Antibody Replacements Against a Phage Tail Assembly Chaperone

Target sequence: MAYQIEVKQIKPFPVAEFEVTVSGKTQTTHIVSLEESYFKKLTEGRITAEKLVYLSFEFLLDREPNTSILKRFNLREINHYFPEYENEIVTMF

Starting antibody Fv: VH: EVQLVESGGGVVQPGGSLRLSCAASGFSFRSAILSWIRQAPGKGLEWVSGIKRGSGKTYYRDSVKGRFTISRDNSRKTLYLQMNSLRAEDTAVYYCARDLILSGDVPTLLYWGQGTTVTVSS VL: DIVMTQTPLSLPVTPGEPASISCRSNQDLEDSDGDNRLEWYLQKPGQSPRLLIYKASDRASGVPDRFSGSGAGTDFTLRISRVEAEDVGVYYCMQSLEYPLTFGQGTKVDIK

Predicted starting complex, target first:
């Protein structure tokens, strides 16, 4: 299923927050928190925080419908649920 | 679309056995936390058993420990409940359910199947 | 085991009016992240349960905004601001703090 993903930063670092709107069969909105230390560890400066959050939703939506994704979560939780996330996401930069 | 479809219910005598199956589609089965919940006729909901993601740890309500075994086959995307030494009190509709992703290690039950009926009577 | 107690067990309602259901636990349901691990489910007649509210106050996708959850610790409330005929069924609270997962007894909501 094809999705449209919009990412908007709503709170700055050191714990940034992003409003993510996913449009598909139904529309959902999610609030994603991202710690600066995790952002830097994962990206090493290669992409923006907004791009990381965008790619992370592509990763999730390849695996789950948007209606199964938690309304509010910390980006670091993705690797707990999908242990391949950190290895795969870095290939998408 | 997410689907969970239970099967394997039926009528058995006390002391008998049944194996329930829950066929799943539309999500990453391996990463899901899966549960069995039952509802006796005219009664409320009762959690029976759960299994964590992957080949994960299993949990049981006390009244079924040693009699019921939950398992998952990730390649077939199927959850099982092997029920042995069945008693009249096990008579219920049995639902499978899966978690809301990212909700935590103890699940919030987002998707439910339609249920399969187990009747234990002599 | 965490014991969940719902009141009332039967709730006759008139469409268009508000309704409230109480759920009380014998243990604090706040987890280490500060989230209250309390869910509300609706089971309509002849159907499987449907998740309405999780973490005490967050609506699941597709749940109308007339449903709201509140409370913390051991004391929680589900509120329907304007009951509709389609809201008939049995409402259950459940804790998701620890295994075994445990439900309240259910509250049957029915048209008066």
């Amino acid at each position: 299923m094809a999705y449209q993903i919009e990412v908007k930063q709503i709170k700055p670092f050191p714990v940034a927050e992003f409003e993510v709107t996913v449009s598909g069969k139904t529309q959902t909105t999610h609030i994603v928190s991202l710690e600066e230390s995790y952002f830097k560890k994962l990206t090493e400066g290669r992409i923006t925080a907004e791009k990381l959050v965008y790619l992370s939703f592509e990763f999730l939506l390849d695996r789950e419908p948007n209606t199964s994704i938690l309304k509010r979560f910390n980006l670091r939780e993705i690797n707990h649920y999908f242990p391949e996330y950190e290895n795969e996401i870095v290939t998408m930069f | 679309e997410v689907q969970l479809v239970e099967s394997g219910g039926g009528v058995v005598q006390p002391g008998g056995s049944l194996r329930l199956s829950c066929a799943a589609s539309g999500f990453s089965f391996r990463s899901a936390i899966l549960s069995w919940i039952r509802q006796a006729p005219g009664k409320g909901l009762e959690w029976v058993s759960g299994i964590k993601r992957g080949s994960g740890k299993t949990y049981y309500r006390d009244s079924v420990k040693g009699r019921f075994t939950i398992s998952r086959d990730n390649s077939r995307k199927t959850l099982y409940l092997q029920m042995n030494s069945l008693r009249a009190e096990d008579t219920a509709v049995y639902y499978c359910a899966r978690d809301l992703i990212l909700s935590g290690d103890v699940p919030t039950l987002l998707y439910w199947g339609q249920g399969t009926t187990v009747t234990v009577s002599s | 085991d965490i014991v969940m107690t719902q009141t009332p067990l039967s709730l006759p309602v008139t469409p268009g009016e508000p309704a409230s259901i109480s759920c009380r636990s014998n243990q604090d349901l706040e987890d280490s992240d500060g989230d209250n691990r309390l869910e509300w489910y609706l089971q309509k007649p002849g159907q499987s349960p449907r998740l309405l509210i999780y973490k005490a106050s967050d609506r699941a996708s597709g749940v109308p905004d007339r449903f709201s959850g509140s409370g913390a610790g051991t004391d929680f409330t589900l509120r329907i601001s304007r009951v509709e005929a389609e809201d008939v069924g049995v409402y259950y609270c459940m804790q998701s703090l620890e295994y075994p997962l445990t439900f309240g007894q259910g509250t049957k909501v029915d048209i008066k």

The target is a phage tail assembly chaperone protein (E, or 41 or 14) from bacteria, possibly a single domain. Its site includes a largely polar stretch from R63 to S68, the hydrophobic I69, L70 and F73, and the rings of H80, Y81 and F82. The antibody's CDR-H3 loop lies across these, flanked by CDR-H1, CDR-H2 and part of the light chain.

Antibody residues are marked heavy or light and numbered sequentially along each chain; unmarked residues are the target's. All structures are model-generated, and binding effects are predicted by scoring them, not measured. Each step is compared with the reference, the best design so far.

Step 1 makes heavy S103->K and light S61->A. The heavy serine has a backbone hydrogen bond to Y81, and the light one rests against T67. Predicted binding is reduced, and both replacements are dropped. The model cannot place this variant reliably, so its contacts offer no explanation.

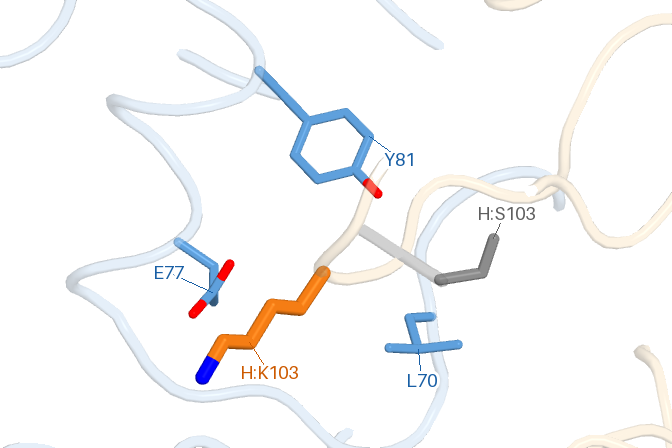
Heavy S103->K overlaid on the reference pose near L70, E77 and Y81, with the old side chain gray, the new orange and target residues blue. The close-ups each come from a single predicted structure, whose polar contacts are dashed; a bond that most other predictions lack is treated as absent in the text.

Step 2 tries heavy G104->K, where the glycine backbone hydrogen-bonds to Y81. Predicted binding is essentially unchanged, so the reference stays. The lysine finds no lasting partner. Heavy R53 loses a bond to Y81 while heavy S31 gains one, and such shifts may cancel out.

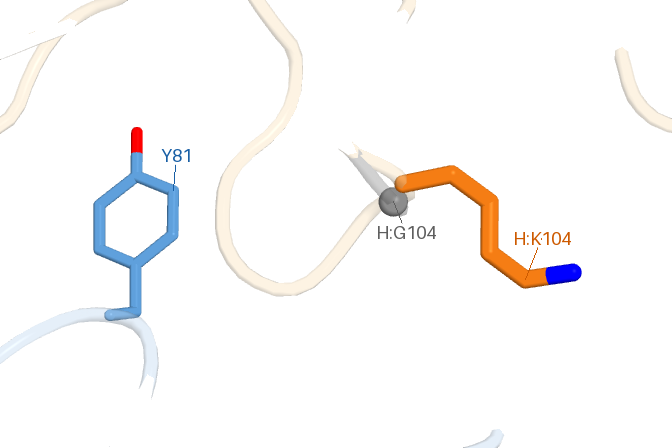
Heavy G104->K beside Y81.

Step 3 pairs heavy L100->I with heavy S103->A, replacing a leucine that touches S68 and L70 and the serine bonded to Y81. The variant comes out ahead in the prediction and becomes the reference. Both new residues contact L70, the alanine keeps the backbone bond, and heavy I101 reaches F82. A closer hydrophobic fit is plausible, though neither replacement is tested alone.

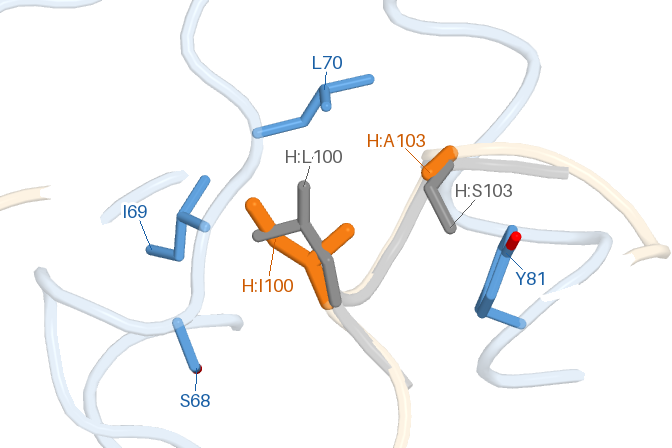
Heavy L100->I and heavy S103->A with S68, I69, L70 and Y81.

Step 4 combines heavy D99->N with heavy G104->K. The aspartate grazes Y81, to which the glycine backbone is bonded. Predicted affinity is higher, and both are kept. Each new residue only brushes Y81, while heavy L102 trades L70 for L60. Since the lysine alone made little difference earlier, removing the aspartate's charge may be what helps, although the background has changed too.

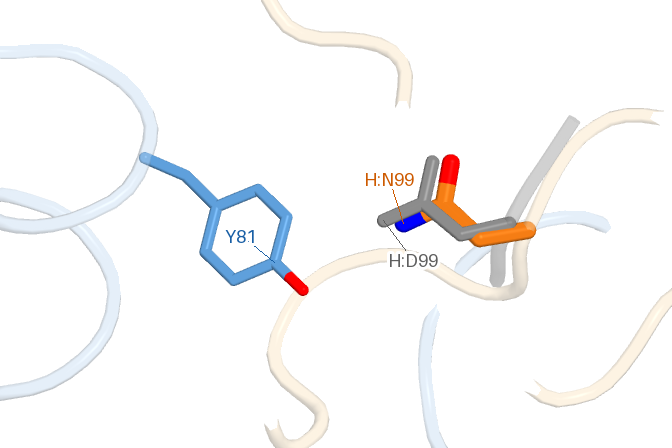
Heavy D99->N near Y81.

Step 5 makes heavy G26->E, at the fringe of P65, and heavy L110->V, where the leucine lies against S68. The model finds this design far less likely to bind, and it is discarded. No dependable pose emerges. A new acid near E64, lost glycine flexibility or a shorter reach toward S68 could each contribute.

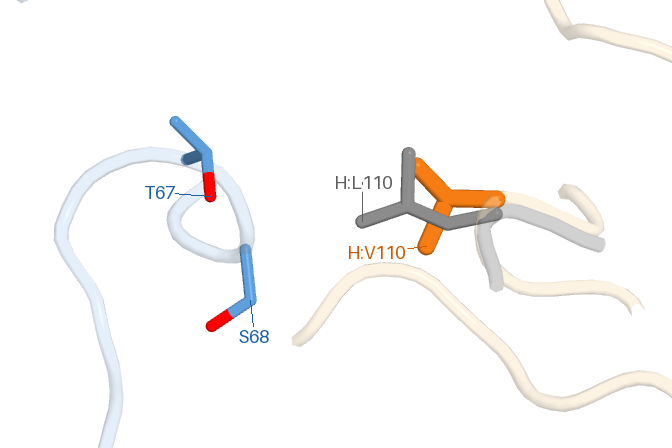
Heavy L110->V beside T67 and S68.

Step 6 introduces heavy L102->H and light Y54->H. The leucine nestles among L60, F73, E77, I78 and Y81; the tyrosine touches L70 and K71 and bonds to the K71 backbone. Predicted binding is sharply reduced, leaving the reference in place. The pose is uncertain, but a polar ring probably suits the leucine's mostly hydrophobic pocket poorly.

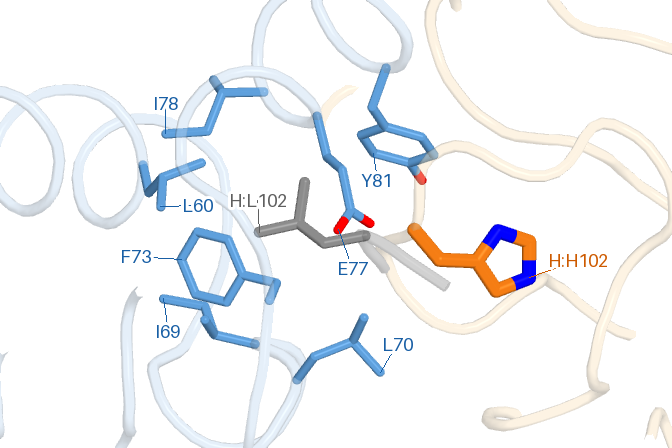
Heavy L102->H among L60, F73, E77, I78 and Y81.

Step 7 tests heavy I100->Q and light Y54->Q, replacing residues that both lean on L70. The pair scores below the reference and is set aside. The heavy glutamine still meets L70, but the light one hardly reaches it. Polar amides likely cover this leucine less well.

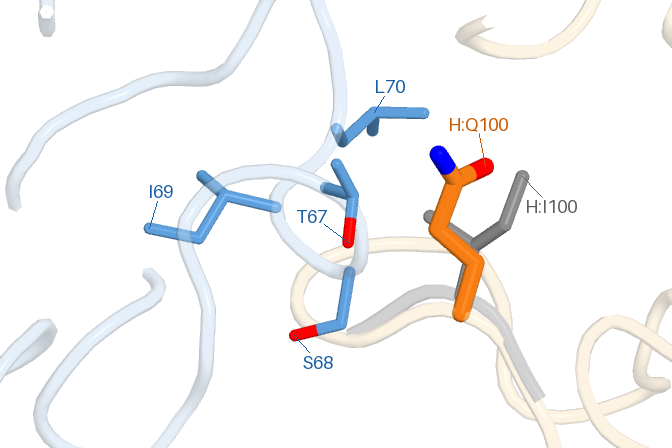
Heavy I100->Q with T67, S68, I69 and L70.

Step 8 makes heavy I100->M, at the L70 contact, and heavy L102->G, in the pocket. Predicted affinity is much lower, and neither is retained. The model settles on no clear pose. Glycine would leave the pocket empty, a likely cost, though methionine may share the blame.

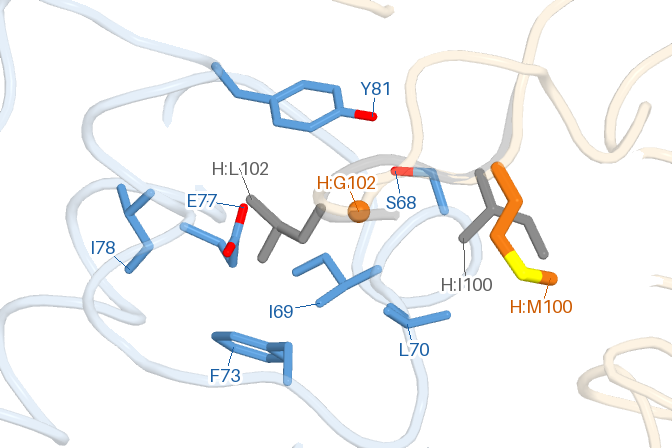
Heavy L102->G and heavy I100->M overlaid on the reference pose near L70, F73, I78 and Y81.

Step 9 is heavy A32->S, at a CDR-H1 position with no consistent target contact. Predicted binding is improved, and the serine joins the reference. It has no stable partner on the target either, so contacts do not explain the gain.

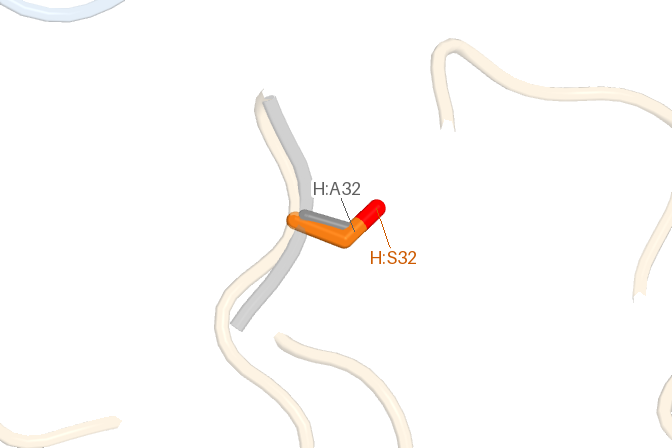
Heavy A32->S, with no target residue close enough to draw.

Step 10 joins heavy S55->D, where the serine does not engage the target, with heavy I100->A, against L70. The design falls far behind in the prediction and is dropped. Alanine still touches L70 and adds a backbone bond to Y81, but heavy I101 loses its backbone pairing with L70. The smaller side chain may let the loop shift, though the added charge could also matter.

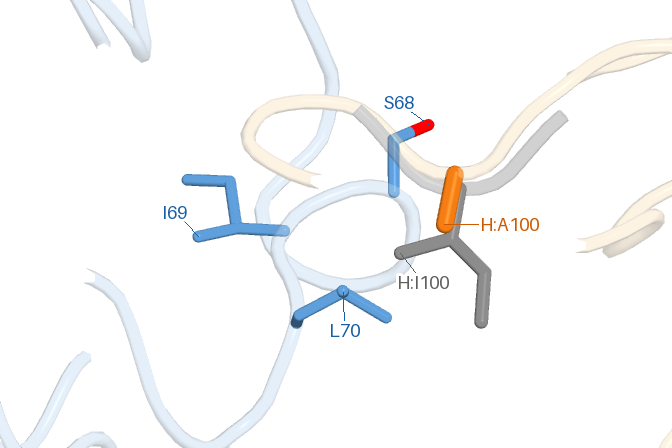
Heavy I100->A with S68, I69 and L70.

Step 11 makes heavy F27->I and heavy K52->E. The phenylalanine skims R63, E64 and P65, while the lysine has no regular target contact. This pair scores above the reference and is carried forward. Isoleucine now sits against E64, the glutamate stays unengaged, and light Y54 loses its bond to K71. A better fit at E64 or the altered charge could be responsible.

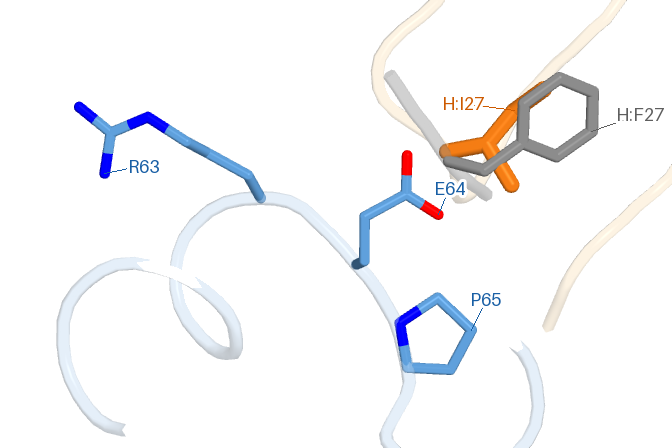
Heavy F27->I beside R63, E64 and P65.

Step 12 tries light Y54->H alone, where the tyrosine contacts L70 and K71. Predicted affinity is about level, and tyrosine stays. Histidine only grazes L70, so close packing here seems dispensable. That points to heavy L102->H as the main cost in step 6, although the tyrosine then still had its bond to K71.

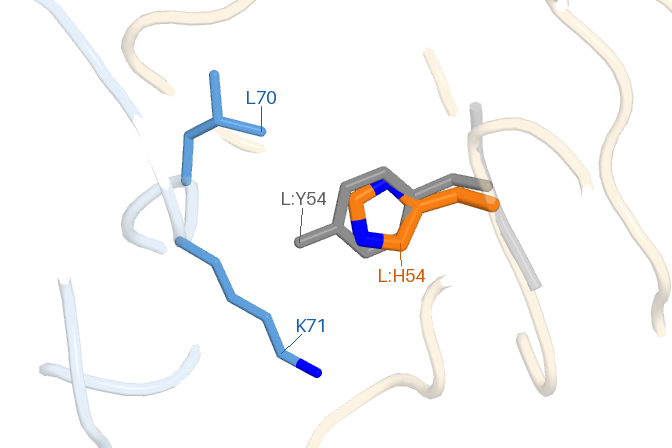
Light Y54->H near L70 and K71.

Step 13 combines heavy S28->V and heavy K104->R. The serine makes backbone bonds with R63 and E64 and touches F82; the lysine brushes Y81. By the model, the variant is less likely to bind, so the reference holds. Valine contacts R63 and F82 but loses the R63 backbone bond, and arginine finds no steady partner. The lost bond may outweigh contacts gained elsewhere.

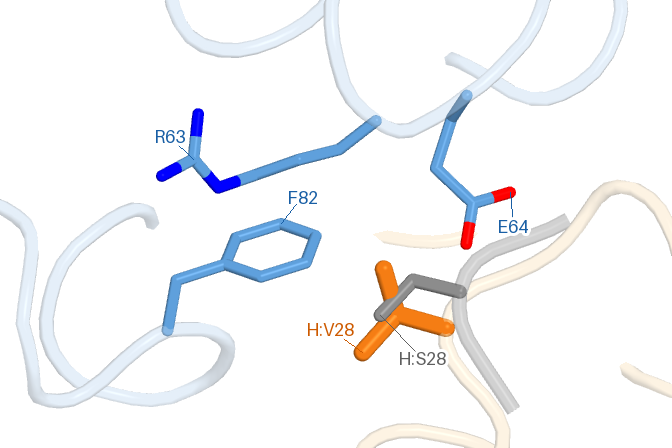
Heavy S28->V with R63, E64 and F82.

Step 14 makes heavy S31->N and heavy R53->H. The serine bonds to the Y81 backbone and touches F82; the arginine lies against H80 and Y81, bonding to the side chain and backbone of H80. Predicted binding is greatly reduced, and both are rejected. Asparagine preserves the serine's contacts, whereas histidine keeps the packing without the H80 bonds. Heavy N99 also loses a bond to Y81. Histidine's shorter reach is the likelier cause, though it is not isolated.

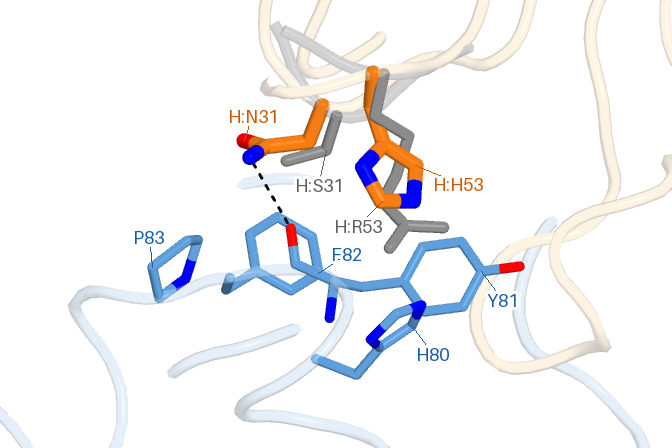
Heavy S31->N and heavy R53->H with H80, Y81, F82 and P83.

Step 15 tests heavy I101->L. The isoleucine contacts E64, I69, Y81 and F82 while its backbone pairs with S68 and L70. Predicted affinity is lower, so isoleucine remains. Leucine keeps all these contacts, but heavy S28 loses its backbone bond with R63. Moving the side chain's branch point may disturb the neighboring loop.

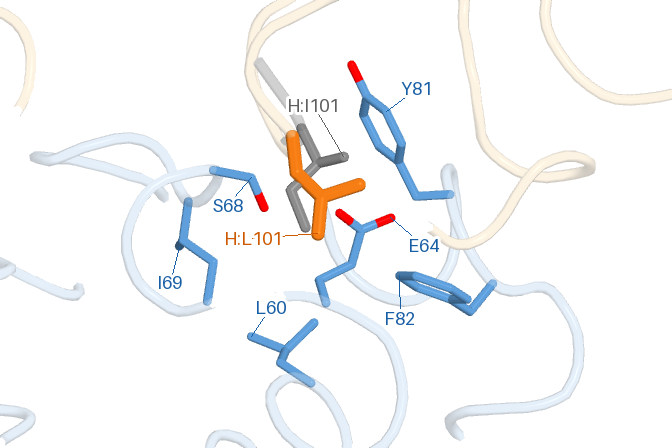
Heavy I101->L among L60, E64, S68, I69, Y81 and F82.

Step 16 pairs heavy L102->I, in the pocket, with light K55->L, at the edge of L70 and R72. The variant scores far below the reference and is not kept. Isoleucine reaches F82 instead of L60, the light leucine has no firm contact, and heavy A103 lets go of L70 and Y81. The pocket seems to select for shape as well as hydrophobicity, though losing the lysine may contribute.

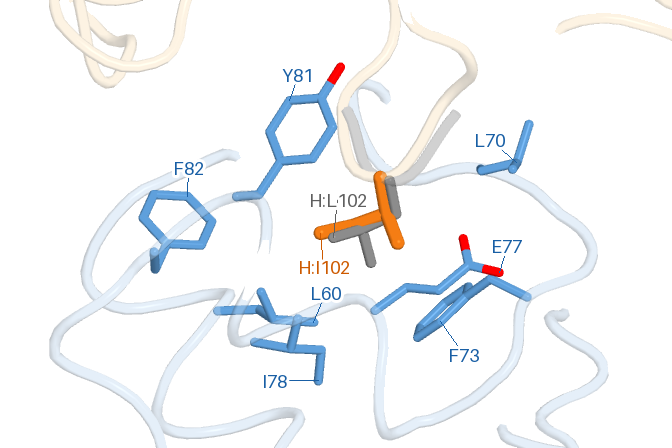
Heavy L102->I among L60, F73, I78, Y81 and F82.

The best design is the reference from step 11, with predicted binding far better than at the start. Its replacements, all in the heavy chain, are F27->I, A32->S, K52->E, D99->N, L100->I, S103->A and G104->K.

Final sequence: VH: EVQLVESGGGVVQPGGSLRLSCAASGISFRSSILSWIRQAPGKGLEWVSGIERGSGKTYYRDSVKGRFTISRDNSRKTLYLQMNSLRAEDTAVYYCARNIILAKDVPTLLYWGQGTTVTVSS VL: DIVMTQTPLSLPVTPGEPASISCRSNQDLEDSDGDNRLEWYLQKPGQSPRLLIYKASDRASGVPDRFSGSGAGTDFTLRISRVEAEDVGVYYCMQSLEYPLTFGQGTKVDIK

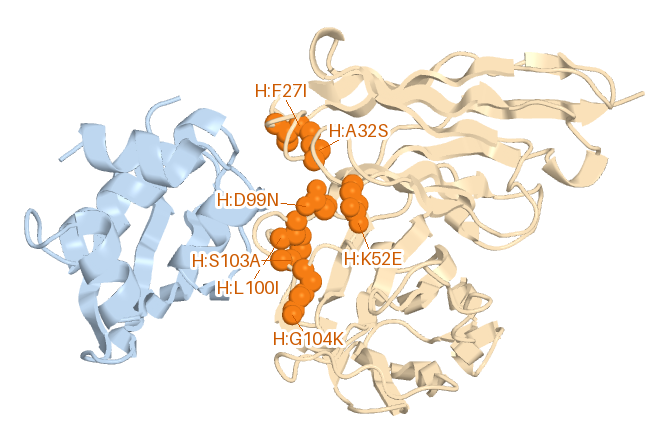
The final complex, with the target pale blue, the antibody pale orange and side chains that differ from the start as orange spheres.

The predictions favor a hydrophobic, precisely shaped CDR-H3: leucine at heavy 102 in the pocket lined by L60, F73, I78 and Y81, isoleucine at heavy 101 with its backbone paired to S68 and L70, and heavy I100 and heavy A103 against L70. Around this core they favor polar anchors, with heavy R53 bonding to H80, heavy N99 to Y81 and the heavy S28 backbone to R63. Heavy R98 forms a salt bridge with E64, though it is never varied. Light 54 and heavy 104 appear more forgiving.

The predictions disfavor designs with polar or very small residues at heavy 100 or 102, altered branching at heavy 101 or 102, or a shorter side chain at heavy 53 or 110. Apart from heavy 101, these cautions rest on paired replacements and remain inferences.